# Mutating a nanobody against a bacterial DUF1801 protein

The target is a bacterial protein containing DUF1801, a domain of unknown function. The site is mostly helical, with a hydrophobic patch bordered by polar and charged side chains.

Target sequence: MGVREEISKIPKLKNIGLALIDYIESLYPGIIFELKTKRWVPSENFVTFTVQHARAQNIVISLRGNPKEFLEFEELPLREGMGYGAYTECTLERANQLPALAMHVRKAYELYSEGSTRDKKHPKITEI

Starting nanobody: EVQLVESGGGLVQAGGSLRLSCVASGIPSPPVFMAWYRQPPGNERDWVATIGRRGPNDADSVKGRFTVSRDNAKNTLYLQMNSLEPEDTATYYCWDIFPSIWGQGTLVTVSS

Every structure and every gain or loss in binding here is a computed prediction, untested by experiment. Numbering is sequential along each chain, not by an antibody scheme, and residues belong to the nanobody unless labelled as the target's. Each round mutates the template, the best design so far, and is judged against it.

## Round 1: P56T, N57D, P99N

In CDR2, P56 has no steady contact and N57 hydrogen-bonds to target N15. The backbone of P99, in CDR3, bonds to target R106. The predicted effect is negative. The variant cannot be placed reliably, so contacts offer no explanation.

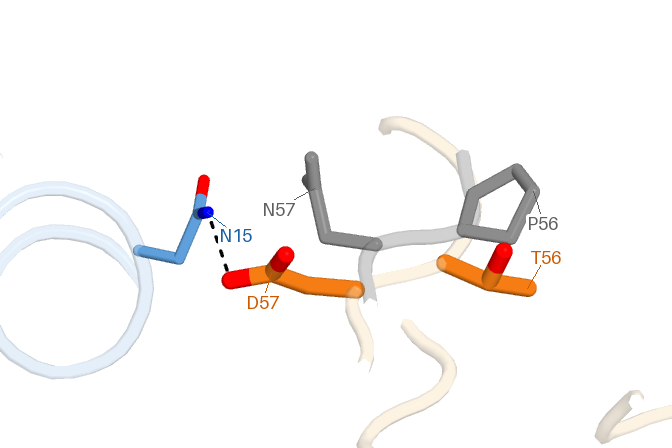
N57D and P56T near target N15, with old side chains gray, new ones orange and target residues blue. Each close-up shows one of several predicted models, with close polar atoms joined by dashes; only those that persist from model to model count as bonds in the text.

## Round 2: F33Y, R53K, R54K

F33 in CDR1 rests on target A19 and L98, while R53 and R54 in CDR2 form salt bridges with target E25 and D22, respectively. This variant is predicted to bind more weakly. Its position is uncertain, and any of these conservative swaps could be responsible.

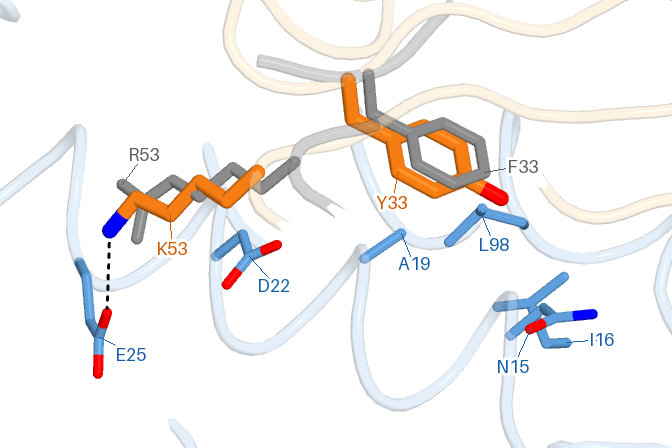
F33Y and R53K with target A19, D22, E25 and L98.

## Round 3: V32Y, F33Y, I97R

V32 in CDR1 touches target D22, F33 covers target A19 and L98, and I97 in CDR3 meets target Y23 and A102. The set is predicted to be severely damaging. No dependable pose emerges; larger, more polar groups may fit the hydrophobic patch poorly.

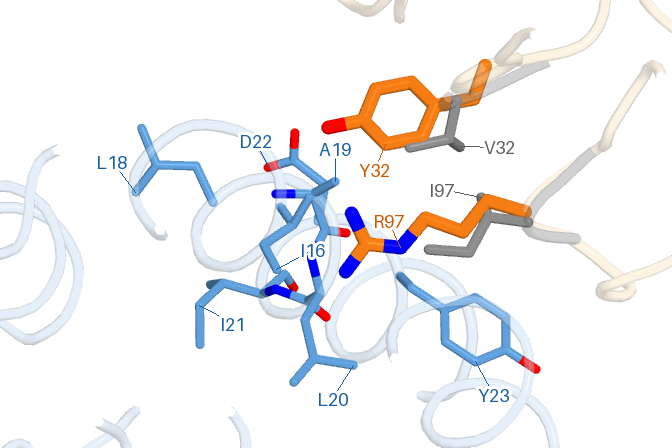
I97R and V32Y, laid onto the template's pose, near target A19, D22 and Y23.

## Round 4: P56T, F98R, S100N

P56 makes no lasting contact. In CDR3, F98 lies against target Y23 and L27, and S100 grazes the target helix around M103. The variant comes out far ahead in the prediction and becomes the template.

The nanobody shifts: R98 and V32 reach target I128, N100 meets target M103, and F33 adds target Y23 and A102. T56 stays clear, and R54 loses its salt bridge to target D22. Fuller coverage of the hydrophobic patch may explain the gain, but no single mutation can be credited.

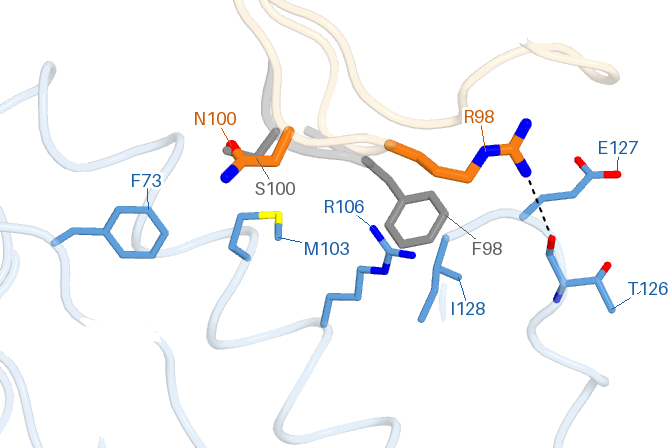
F98R and S100N near target M103, R106 and I128, with the old binder laid onto the new pose.

## Round 5: V32Y, F33Y, I97Y

V32 now touches target Y23 and I128, F33 spans target A19, Y23, L98 and A102, and I97 sits between target Y23 and the helix carrying R106. Much weaker binding is predicted. The pose is unresolved, though the tyrosines plausibly crowd a close-fitting surface.

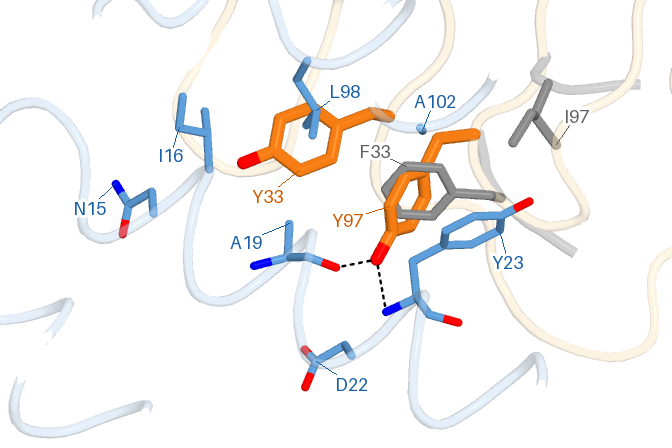
I97Y and F33Y near target A19, Y23, L98 and A102.

## Round 6: T50E, D58E, R98F

In CDR2, T50 touches target A19 and the D58 backbone bonds to target N15; R98 leans on target I128. The predicted effect is strongly negative. E50 bonds to target N15, E58 loses contact, and F98 returns to target Y23. Several starting contacts reappear as F33 leaves target Y23 and A102, hinting that R98 supports the newer pose.

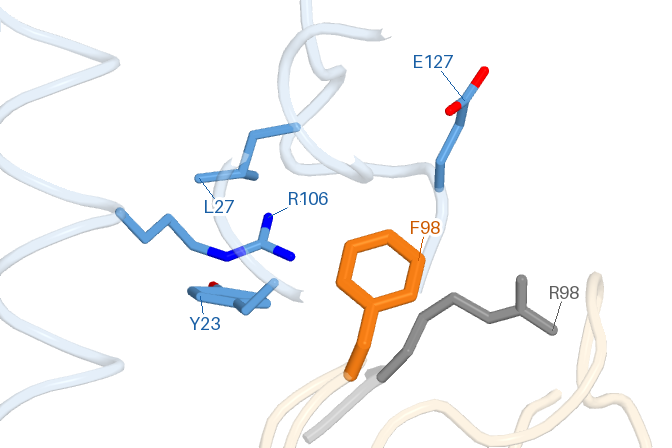
R98F near target Y23 and L27, with the old binder laid onto the new pose.

## Round 7: S29I, F33L, N100R

S29 in CDR1 has no steady partner, F33 fills the hydrophobic patch, and N100 touches target M103. The variant falls behind in the prediction. In a shifted pose, I29 remains free, L33 keeps only target L98, and R100 approaches target R106. Lost packing and repulsion between the arginines could both contribute.

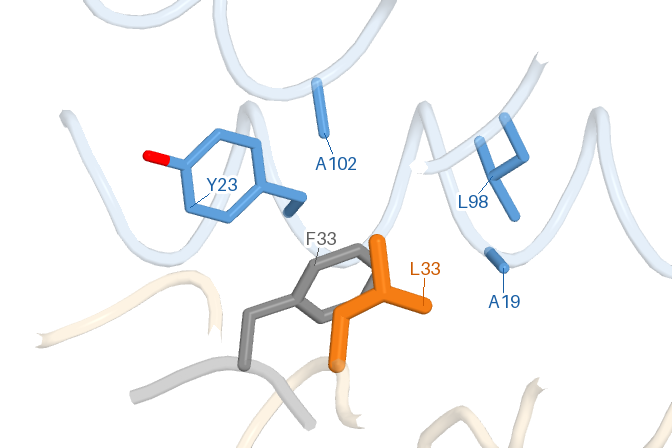
F33L against target A19, Y23, L98 and A102.

## Round 8: N57D

N57 rests on target A19 and hydrogen-bonds to target D22. The mutation is predicted to be highly damaging. D57 bonds to target N15 instead, and the nanobody moves, pulling F33 off target Y23 and A102. Asparagine can donate a hydrogen bond to a carboxylate, whereas aspartate probably repels it.

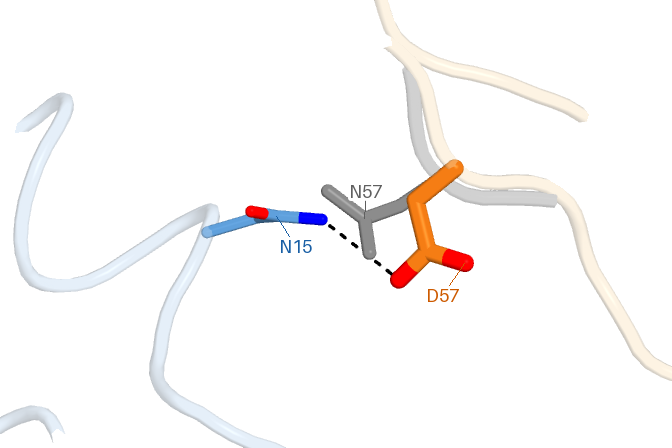
N57D beside target N15, with the old binder laid onto the new pose.

## Round 9: F33Q, T50N, R53Y

F33 covers the patch, T50 adjoins it at target A19, and R53 lies on target S26. This variant is predicted to bind far more weakly. The pose changes, leaving Q33 with only target A19, N50 scarcely in contact and Y53 on target D22. Losing the hydrophobic ring is one likely cause.

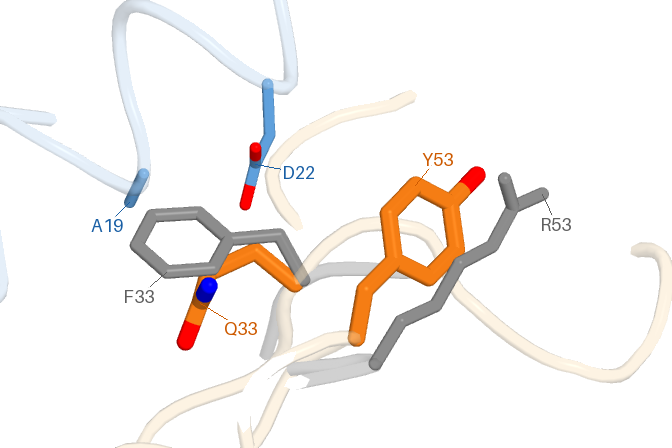
F33Q and R53Y near target A19 and D22, with the old binder laid onto the new pose.

## Round 10: S29P

S29 makes no steady contact with the target. The mutation is predicted to be advantageous and joins the template. P29 has no steady partner either, so contacts do not explain the gain. Proline restricts the backbone and may hold CDR1 in a useful shape.

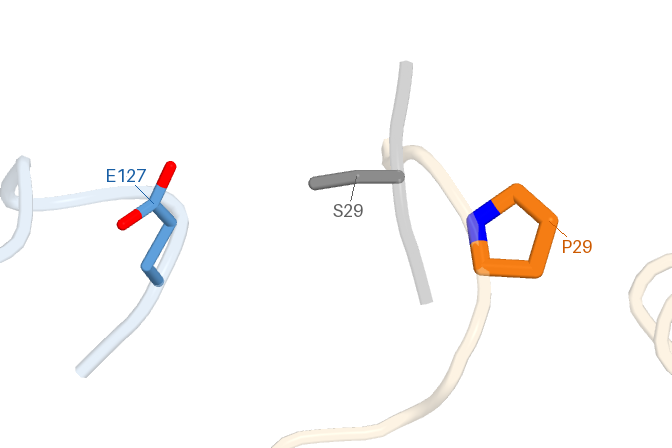
S29P near target E127.

## Round 11: V32R, R54N, A59Y

V32 touches target E127 and I128, R54 forms a salt bridge with target E25, and A59 in CDR2 brushes target N15. The prediction puts this variant far behind. R32 and N54 lose contact. Y59 reaches target N15, L18, A19 and D22, but its neighbours N57, D58 and D60 give up contacts. The new ring apparently cannot offset these losses.

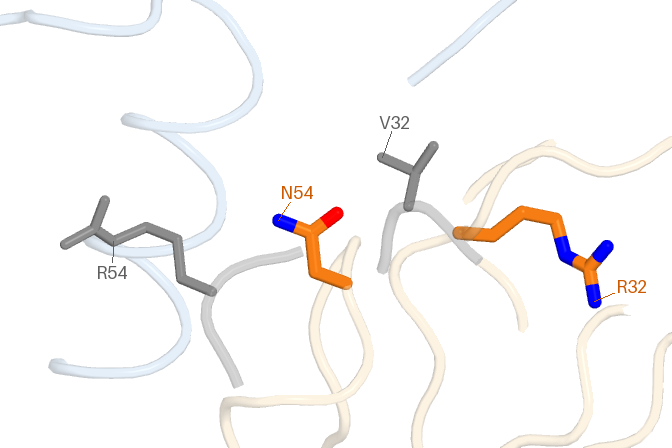
R54N and V32R, with the old binder laid onto the new pose and no target residue close enough to draw.

## Round 12: I97V

I97 contacts target Y23, A102, M103 and R106, and its backbone bonds to that arginine. The predicted effect is sharply negative. V97 retains only target Y23, the backbone bond passes to R98, and F33 loses target A102. Although only one carbon smaller, valine seems too short to bridge the two helices.

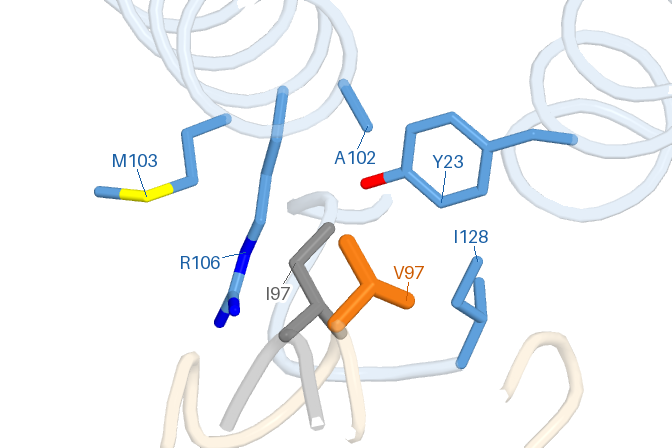
I97V among target Y23, A102, M103 and R106.

## Round 13: F33W, N57D, I97H

F33 and I97 share the hydrophobic patch, and N57 bonds to target D22. Binding is predicted to be much weaker. No reliable placement is found, but N57D has already been costly alone, so the new rings cannot be judged separately.

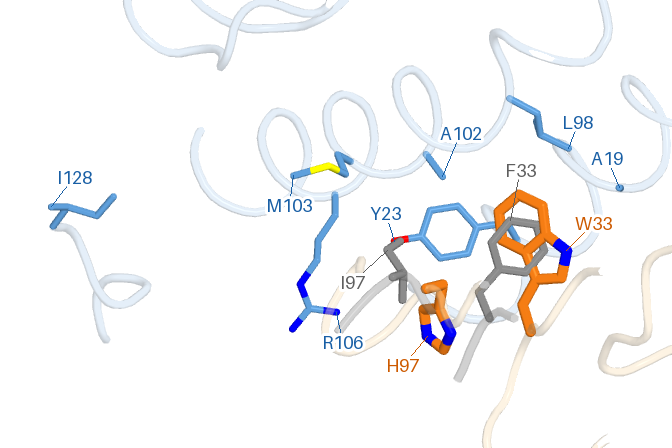
F33W and I97H near target A19, Y23, L98 and A102.

## Round 14: F33Y, N57D, D58Y

F33 sits on the patch, N57 bonds to target D22, and the D58 backbone bonds to target N15. This combination comes out behind in the prediction. After a shift, Y33 bonds to target N15 and keeps target A19 and L98, but loses target Y23 and A102. D57 moves to target N15 and Y58 disengages. The acid at position 57 may again drive the movement.

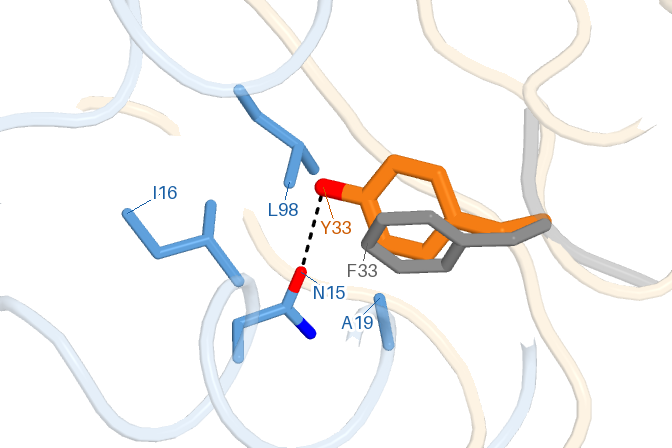
F33Y near target N15, A19 and L98, with the old binder laid onto the new pose.

## Round 15: N57D

N57, now in a template carrying P29, still touches target A19 and bonds to target D22. The variant is predicted to bind much more weakly. As in round 8, D57 moves to target N15 and F33 loses target Y23 and A102, which supports the charge-repulsion reading.

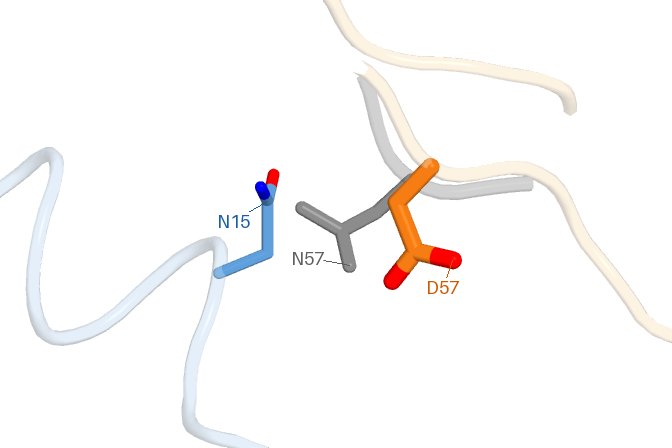
N57D next to target N15, with the old binder laid onto the new pose.

## Round 16: F33V

F33 spans target A19, Y23, L98 and A102. The mutation is predicted to be very damaging. V33 reaches only target A19, and the pose slips, costing W47 and T50 contacts too. Being hydrophobic is apparently not enough here without the breadth of a ring.

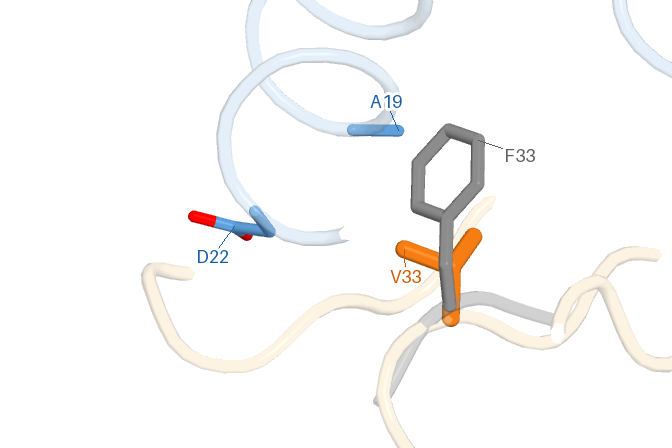
F33V near target A19 and D22, with the old binder laid onto the new pose.

## Round 17: R53Y

R53 lies on target S26 and hydrogen-bonds to the backbone of target E127. Weaker binding is predicted. Y53 loses that bond and only skims target S26, which R54 also leaves. Arginine's long, flexible hydrogen-bond donor probably suits this edge better than a rigid ring.

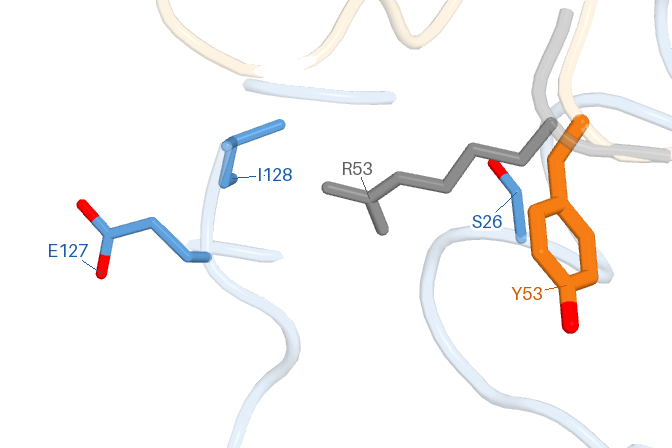
R53Y near target S26, E127 and I128.

## What this target wants from a binder

The best design comes from round 10 and carries S29P, P56T, F98R and S100N. It is predicted to bind far more tightly than the start, with a confidently modelled interface.

Final nanobody: EVQLVESGGGLVQAGGSLRLSCVASGIPPPPVFMAWYRQPPGNERDWVATIGRRGTNDADSVKGRFTVSRDNAKNTLYLQMNSLEPEDTATYYCWDIRPNIWGQGTLVTVSS

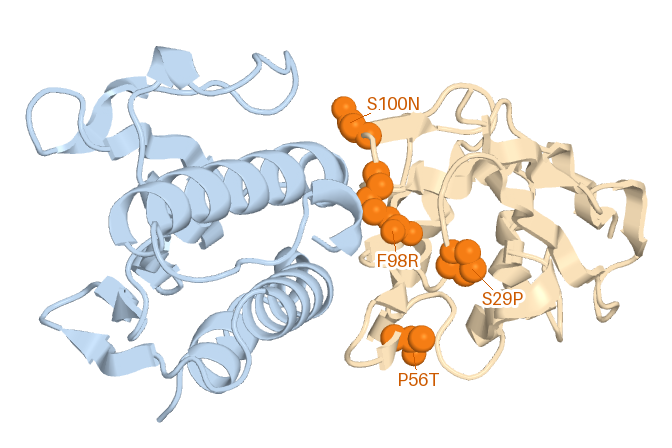
The final complex, with the target pale blue, the nanobody pale orange and changed side chains as orange spheres.

At the centre, the predictions favor phenylalanine at 33 and isoleucine at 97, together covering target A19, Y23, L98, A102 and M103. Framework residues extend the interface: Y37 and W102 meet target P99, W47 meets target N15 and I16, and E44 pairs with target R94.

Around the rim, they favor neutral N57 bonding to target D22, and R53 reaching the target's C-terminal backbone. The best design also keeps R54 against target E25 and V32 against target I128, although neither is tested alone. Proline is favored at 29, while T56, R98 and N100 are supported only as a set.

The clearest things to avoid are an acid at 57, smaller side chains at 33 or 97, and tyrosine at 53. Larger or more polar groups on the central patch also fare poorly in the predictions, though only ever in combination with other mutations.